# Tuning a minibinder against ribonuclease P protein

The target is the protein component of ribonuclease P from Chitinophagaceae.

Target sequence: MKRFGLPATEKLKSRKAIDALFRGGQRFSVFPVLVWHRWTAGAAEPGLQAGFTCSKKHFKRAHDRNRVKRLLREAYRLQKPELLEAVHGRELHGELFFVFVDKTLPTFAVIHAAVGKSLRHLQKKSHEVAH

Starting minibinder, 81 residues: DNIEEIEFLIEFIEEQADEEIAEIAKKFIKKIEKKLEEVLESKENPEKSLQKLINLLGSMIFAIIFGTAEGAKKLLEKLDN

In silico complex, binder last:
């Protein structure tokens, strides 16, 4: 239960921090998901903060956008533990943002697969961080 | 490389900008492309200049995803100065 929780401390909510992530972070794509990420080495509080969104252009209804955000969040919550353990072991802090970029509502299976692959890629990137 | 990243970010902005921001985004991209041409014609080290363009593109992406047309317009106006 605790291993798969998503407490407030793991949510990236600060608009200033999100702006900085998009401005200066790195990104990659695992269709239908685009991921921004940034790492801090030697962090006093190692861990991950993640945010989730989708395109307003493709989803005009708020309930559809909220559904996509929930699917992303749930897929992340269920698969984040391995990456979280890795960043703790390396004393890293990661800021992440997942953006759904397709035009149609996804199934959970599609989102789960894309987020899973994204997290494995992020783990590789975390190991490239110099101290 | 940074040029490939700039091209990717431009395409992302074109794809994701909604009707409210689309014309602002088009003008922004034109200015970025002009600045990119100027950087590539310069004999100076382009790496820092290319990174500045990447940062500006990231700021526009933030405006498209989380901001408003007014935020995007302010960013466009900063390029004119």
């Amino acid at each position: 239960m605790k291993r798969f929780g998503l407490p407030a401390t793991e949510k990236l909510k600060s608009r200033k921090a999100i702006d900085a992530l998009f401005r200066g972070g790195q990104r990659f794509s695992v269709f239908p998901v685009l991921v921004w990420h940034r790492w801090t080495a030697g962090a006093a509080e190692p861990g991950l903060q993640a945010g989730f969104t989708c395109s307003k252009k493709h989803f005009k209804r708020a309930h559809d956008r909220n559904r996509v955000k929930r699917l992303l969040r749930e897929a992340y919550r269920l698969q984040k533990p391995e990456l979280l353990e890795a960043v703790h072991g390396r004393e890293l802090h990661g800021e992440l943002f997942f953006v759904f970029v397709d035009k149609t509502l996804p199934t959970f299976a599609v989102i789960h697969a894309a987020v899973g692959k994204s997290l494995r890629h992020l783990q590789k990137k975390s190991h490239e961080v110099a101290h | 490389d940074n040029i490939e990243e700039i091209e990717f970010l431009i395409e992302f902005i074109e794809e994701q900008a909604d009707e409210e921001i689309a014309e602002i985004a088009k003008k922004f991209i034109k200015k970025i492309e002009k600045k990119l041409e100027e950087v590539l014609e310069s004999k100076e080290n382009p790496e820092k200049s290319l990174q500045k363009l990447i940062n500006l593109l990231g700021s526009m992406i933030f405006a498209i995803i989380f901001g408003t047309a007014e935020g995007a317009k302010k960013l466009l106006e900063k390029l004119d100065n």

All complexes here are computed models, so both the structures and the binding outcomes are predictions rather than measurements.

## 1. F12V, E15Q, N55F and G67Y

On binder helix 1, Phe12 rests against target Leu34 and Trp36, and Glu15 makes a backbone hydrogen bond with target Lys57. Binder Asn55, on helix 3, lies against target Arg23, while loop residue Gly67 grazes target Arg15 and Lys56.

Predicted affinity falls sharply, and the starting design remains the current lead. No reliable bound arrangement emerges. Valine may be too short to replace the ring, but the mutations cannot be judged separately.

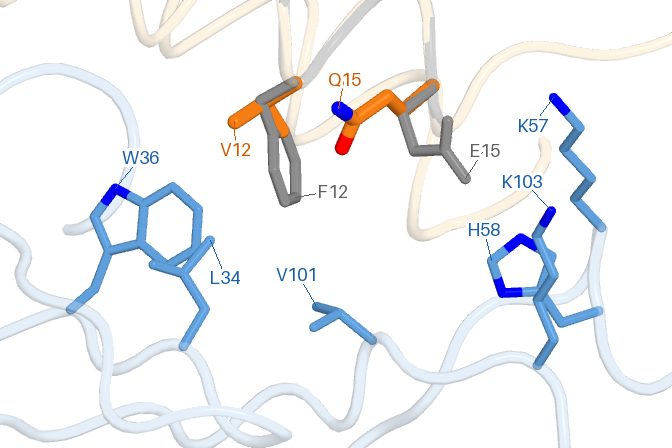
E15Q and F12V overlaid on the earlier pose near target Leu34, Trp36 and Lys57, with old side chains gray, new ones orange and target residues blue. Each close-up shows one of several predicted models, with close polar atoms joined by dashes; the description keeps to bonds found in a majority of the models.

## 2. F12Q, E15T, A17I and F66L

Binder Phe12 and Glu15 change again, along with loop residue Ala17, which brushes target Lys57. Binder Phe66, on helix 3, contacts target Ile18, Phe22 and Phe97 and has a backbone hydrogen bond to Arg15.

The combination is computed to be strongly unfavorable and is dropped. The binder's placement is uncertain, though removing aromatic rings from both helices plausibly costs hydrophobic burial.

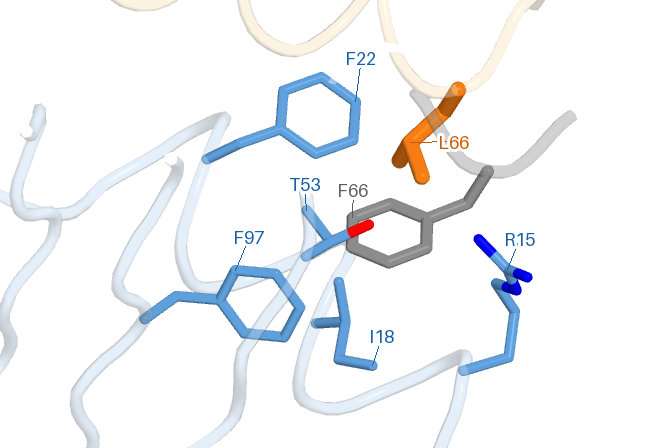
F66L beside target Arg15, Ile18, Phe22 and Phe97.

## 3. E15Y, A17D, D18M and N55E

Binder Glu15, Ala17 and Asp18, where helix 1 runs into a loop, all meet target Lys57 to some degree. Binder Asn55 leans on target Arg23.

Predicted affinity decreases greatly, leaving the current lead in place. The model offers no dependable contacts. One possibility is that acids at 17 and 55 cannot stand in for those removed near the target lysine.

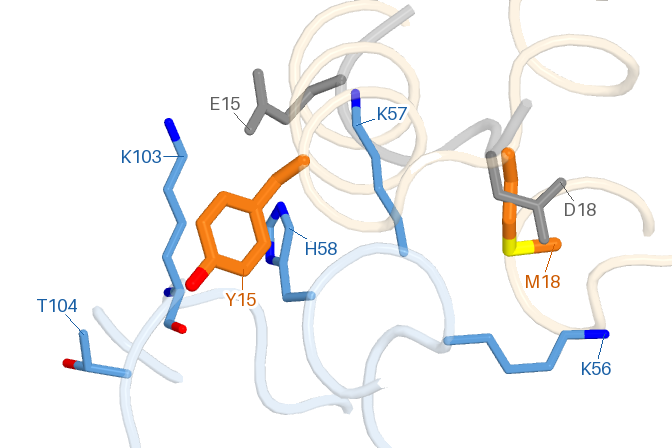
E15Y and D18M superimposed on the earlier pose, near target Lys57, His58 and Lys103.

## 4. N55A and G71K

Binder Asn55 touches target Arg23, whereas Gly71, on binder helix 4, has no lasting contact with the target.

Predicted affinity rises substantially, and this design becomes the current lead. Ala55 still meets Arg23, and Lys71 forms a salt bridge with target Asp19. Binder Ser59, Ile65 and Phe66 gain packing against target Arg23, Thr53 and Arg15, respectively. Phe66 gives up its backbone hydrogen bond, and binder Leu9 eases away from target Arg27.

The new charge pair is a likely contributor, but both replacements also favor helix formation, and neither is tested alone.

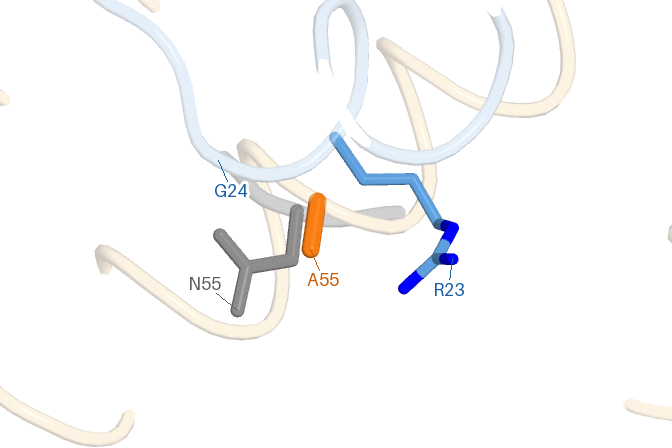
N55A next to target Arg23 and Gly24.

## 5. Q16E and F62L

Gln16, on binder helix 1, hydrogen-bonds to target Ser55. Phe62, on helix 3, spans a target helix at Arg15, Ile18, Asp19 and Phe22.

This pair is expected to reduce affinity greatly and is not kept. Glu16 preserves the hydrogen bond, but Leu62 reaches only Asp19 and Phe22. Binder Phe12, Ser59 and Phe66 also lose packing. Leucine probably covers too little of the helix, although the new charge at 16 may contribute.

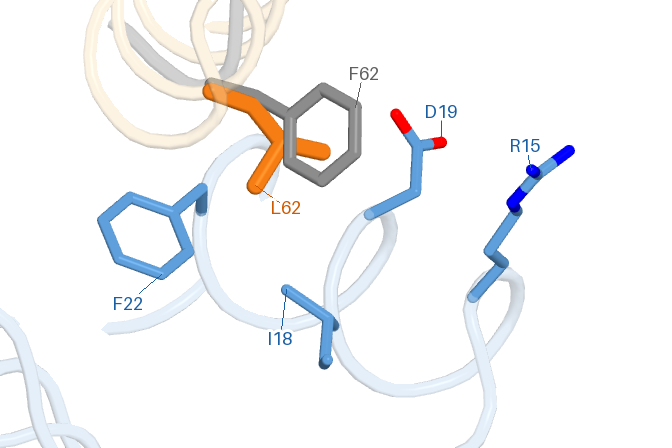
F62L facing target Arg15, Ile18, Asp19 and Phe22.

## 6. F66H

In the current lead, binder Phe66 nestles against target Arg15 and Ile18.

With this single mutation, predicted affinity falls steeply, so phenylalanine stays. His66 only skims target Ile18 and Phe97. Binder Lys71 loses its salt bridge, though Ile65 gains contact with target Val99. A smaller, more polar ring seems poorly suited to this hydrophobic patch.

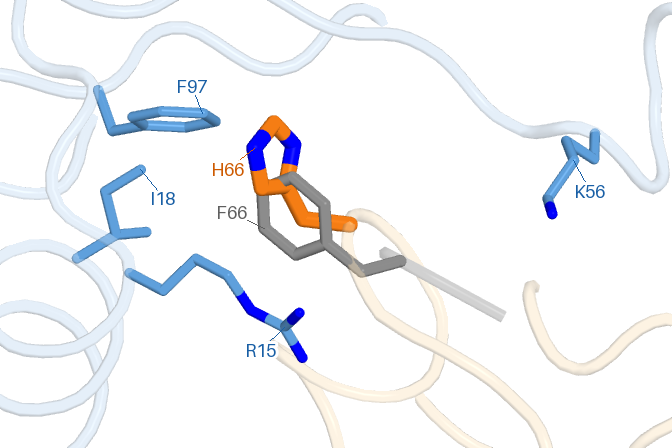
F66H among target Arg15, Ile18 and Phe97.

## 7. F12W, G58R, F62V and I65F

Binder Phe12 covers target Leu34 and Trp36. On binder helix 3, Gly58 lightly touches target Phe22 and Arg23, Phe62 lies along the target helix, and Ile65 meets target Phe22 and Thr53.

The set is computed to be highly unfavorable, and the current lead stands. No trustworthy complex is obtained. Bulk at 12, 58 and 65 could crowd the interface, while valine at 62 could leave a gap.

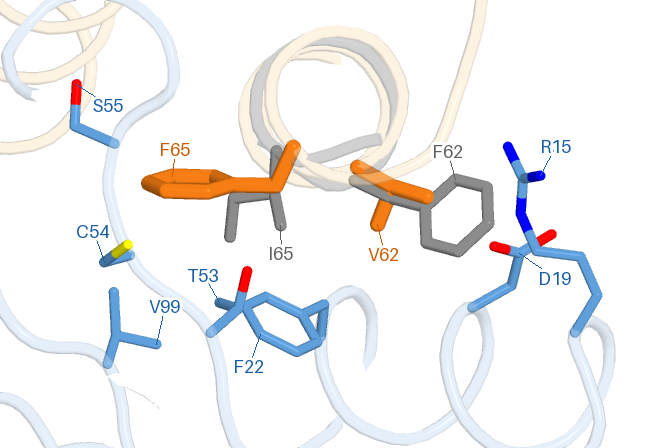
I65F and F62V near target Asp19, Phe22, Thr53 and Val99.

## 8. E14R, Q16G, I61V and F62D

On binder helix 1, Glu14 grazes target Lys57 and Gln16 bonds to target Ser55. On helix 3, Ile61 contacts target Phe22 and Trp36, and Phe62 covers the target helix.

Predicted affinity decreases markedly, and none of these mutations is retained. The binding geometry is unresolved. Aspartate at 62 would put a charge beside hydrophobic residues and target Asp19, which may be part of the cost.

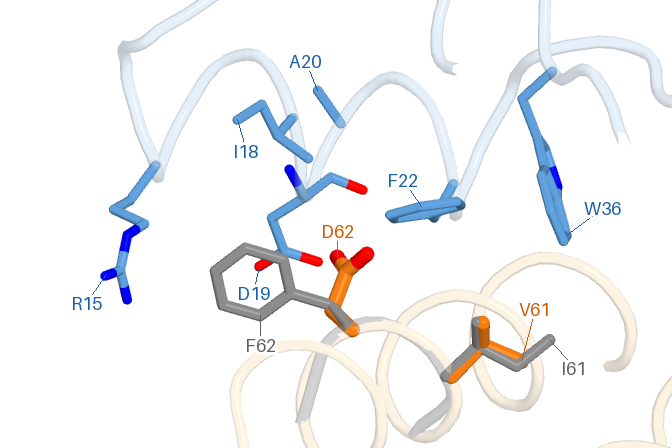
F62D and I61V placed on the earlier pose, by target Ile18, Asp19, Phe22 and Trp36.

## 9. Q16H

Binder Gln16, the hydrogen-bond partner of target Ser55, now changes alone.

Predicted affinity increases, and His16 joins Ala55 and Lys71 in the current lead. Histidine keeps the hydrogen bond and adds packing against target Ser55 and Val101, although binder Phe12 loses contact with target Trp36. The ring probably helps by combining a polar group with a flat surface. Compare binder position 66, where the same side chain finds no hydrogen-bond partner on the target.

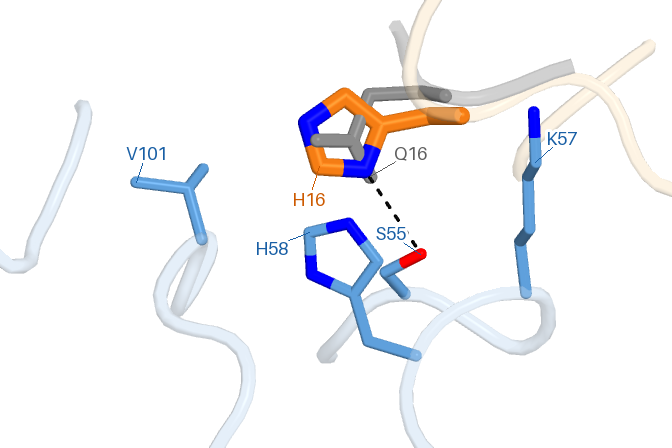
Q16H alongside target Ser55, His58 and Val101.

## 10. E15Q, F62I, F66W and G67Y

Binder Glu15 now forms a salt bridge with target Lys103 and both touches and hydrogen-bonds to His58, besides its backbone bond with Lys57. Binder Phe62 and Phe66 share target Arg15 and Ile18, and Gly67 brushes target Lys56.

These mutations are expected to reduce affinity severely and are discarded. With no credible pose, losing the charge at 15 and reshaping the aromatic pair are only candidate explanations.

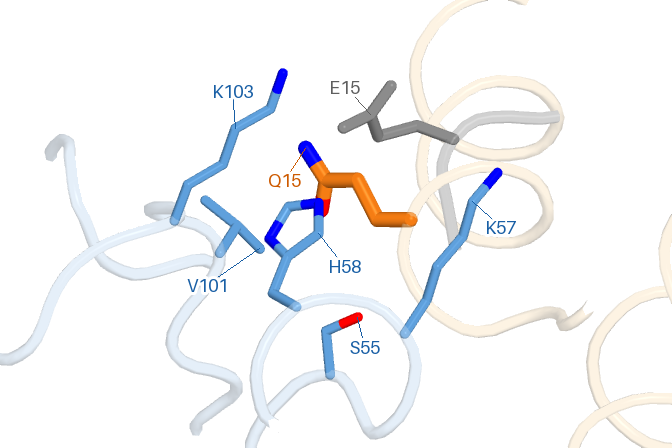
E15Q mapped onto the earlier pose, with target Lys57, His58 and Lys103.

## 11. L9Y and F66Y

Leu9, on binder helix 1, makes only glancing contact with target Arg27 and Trp36. Binder Phe66 sits against target Arg15 and Ile18.

Predicted affinity is essentially unchanged, and the current lead is retained. Tyr66 keeps the same partners, suggesting that this site accepts a hydroxyl if the benzene ring remains. Tyr9 packs against target Trp36 and hydrogen-bonds to it. Binder Phe12 regains Trp36 while Ile61 loses it, so gains and losses may cancel.

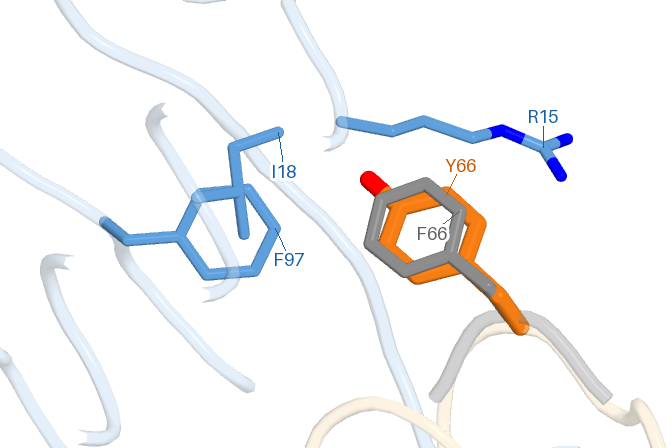
F66Y with target Arg15, Ile18 and Phe97.

## 12. E5W, E15G, S59Q and K71H

Binder Glu5 (helix 1), Glu15 and Lys71 form salt bridges with target Arg27, Lys103 and Asp19, respectively. Binder Ser59, on helix 3, hydrogen-bonds to target Asp19 and touches Arg23.

A large fall in predicted affinity rules this design out. Trp5 lies against target Arg27 and Phe28, Gly15 keeps only the backbone bond, and Gln59 keeps only Arg23. His71 has no stable partner, and binder His16 loses its hydrogen bond. The added packing apparently cannot repay the lost polar interactions.

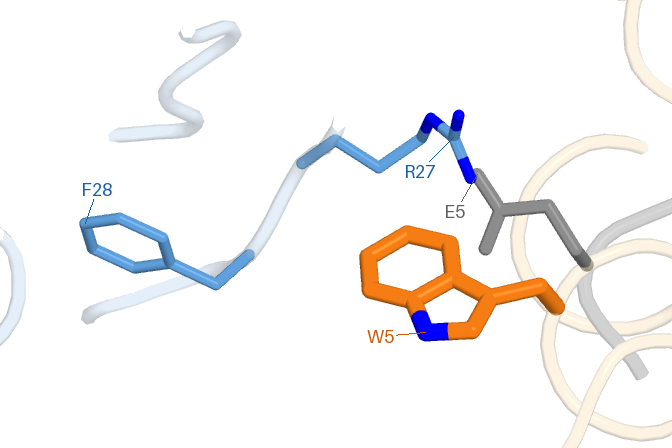
E5W beside target Arg27 and Phe28.

## 13. F8P and F12T

On binder helix 1, Phe8 contacts target strand residues Arg27 and Leu34, and Phe12 also rests on Leu34.

The pair is computed to be very unfavorable and is set aside. Pro8 has no sustained contact, and Thr12 scarcely reaches Leu34. Binder Leu9 and Phe66 gain some packing, while Ser59 loses its bond to target Asp19. Uncovering the strands probably hurts, and proline may also distort the helix.

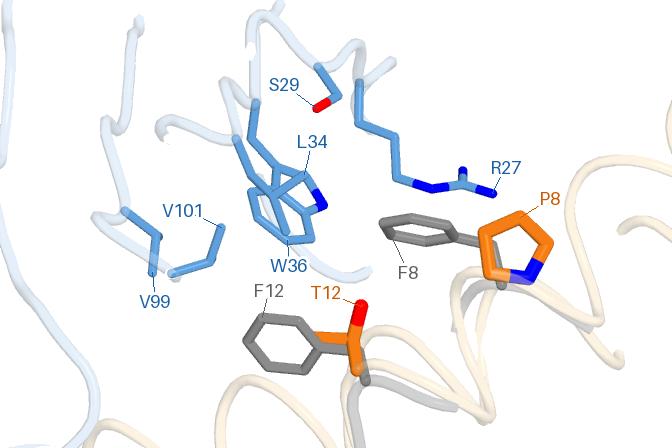
F12T and F8P opposite target Arg27, Leu34 and Trp36.

## 14. L9N, I65L, T68E and A69K

Binder Leu9 skims target Arg27 and Trp36, and Ile65 contacts target Phe22 and Thr53. Neither Thr68, in a binder loop, nor Ala69, on helix 4, consistently reaches the target.

This design is expected to enhance affinity, and all four mutations enter the current lead. Leu65 adds target Val99 to its partners, Glu68 forms a salt bridge with target Arg15, and binder Phe66 picks up target Phe97. Asn9 only grazes Arg27, and Lys69 remains unengaged. The contacts point toward positions 65 and 68, but no variant isolates either.

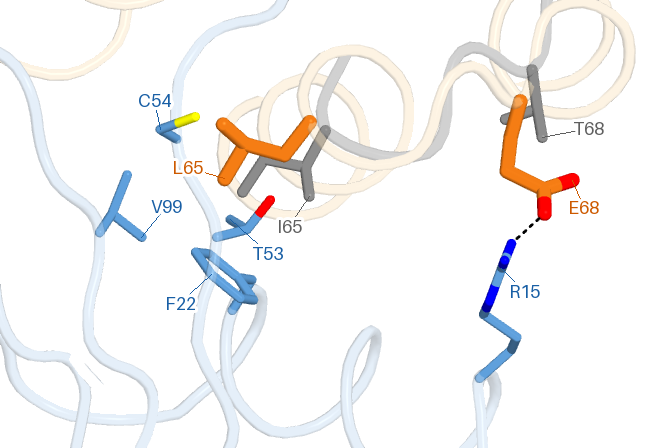
I65L and T68E near target Arg15, Phe22, Thr53 and Val99.

## 15. F62W

Binder Phe62 still covers target Arg15, Ile18, Asp19 and Phe22.

Predicted affinity decreases, so the current lead holds. Trp62 misses Asp19, and binder Ser59 and Phe66 lose packing against target Arg23 and Arg15, respectively. The larger ring may disturb its neighbors, suggesting that fit matters here more than sheer surface.

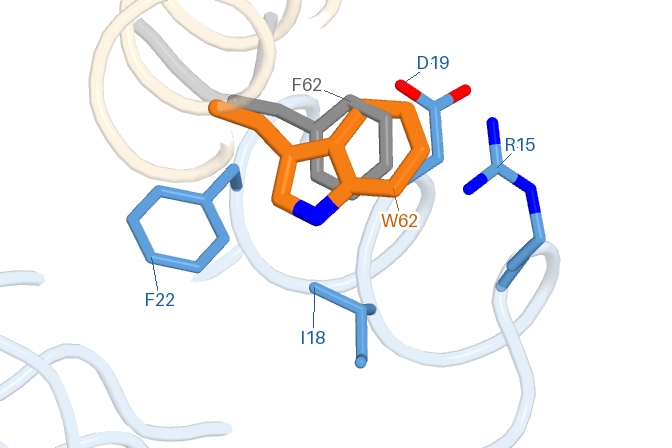
F62W against target Arg15, Ile18, Asp19 and Phe22.

## 16. F8Y and K71E

Binder Phe8 lies on target Arg27 and Leu34, while binder Lys71 pairs with target Asp19.

The change is computed to be unfavorable and is not adopted. Tyr8 keeps its partners, but Glu71 loses the salt bridge and merely brushes target Arg15. Binder Glu15 and Phe66 shed some packing, while Phe12 regains target Trp36. Charge reversal is the likelier cause, though tyrosine cannot be excluded.

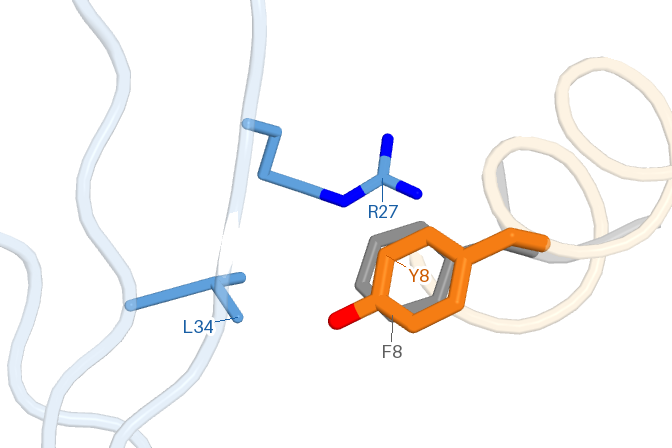
F8Y next to target Arg27 and Leu34.

## The resulting binder

Design 14 is the best overall, with predicted affinity far above that of the start and a confidently modeled interface. It carries L9N, Q16H, N55A, I65L, T68E, A69K and G71K.

Final sequence: DNIEEIEFNIEFIEEHADEEIAEIAKKFIKKIEKKLEEVLESKENPEKSLQKLIALLGSMIFAILFGEKEKAKKLLEKLDN

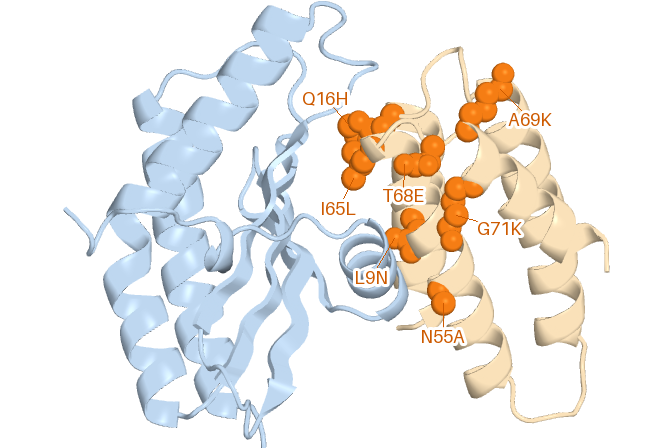
The whole final complex, with the target pale blue, the binder pale orange and side chains that differ from the start as orange spheres.

## What this target wants

The predictions favor a closely fitted hydrophobic center. On binder helix 3, phenylalanines at 62 and 66 cover the target helix around Ile18, with tyrosine apparently tolerated at 66. Aliphatic residues at 61 and 65 meet target Phe22. On helix 1, aromatic rings at 8 and 12 cover target Leu34, and histidine at 16 both bonds and packs at target Ser55.

Around that center, the models favor complementary charges: binder glutamates at 5, 15, 19 and 68 face target Arg27, Lys103, Lys60 and Arg15, and binder Lys71 faces target Asp19. Small binder residues, Ala55 and Ser59, accommodate target Arg23. Only positions 16, 62 and 66 are tested singly, so the other preferences are less certain.

The predictions argue against shrinking or enlarging binder Phe62, placing histidine at 66, stripping the rings from helix 1 or putting proline in it, and removing or reversing the paired charges.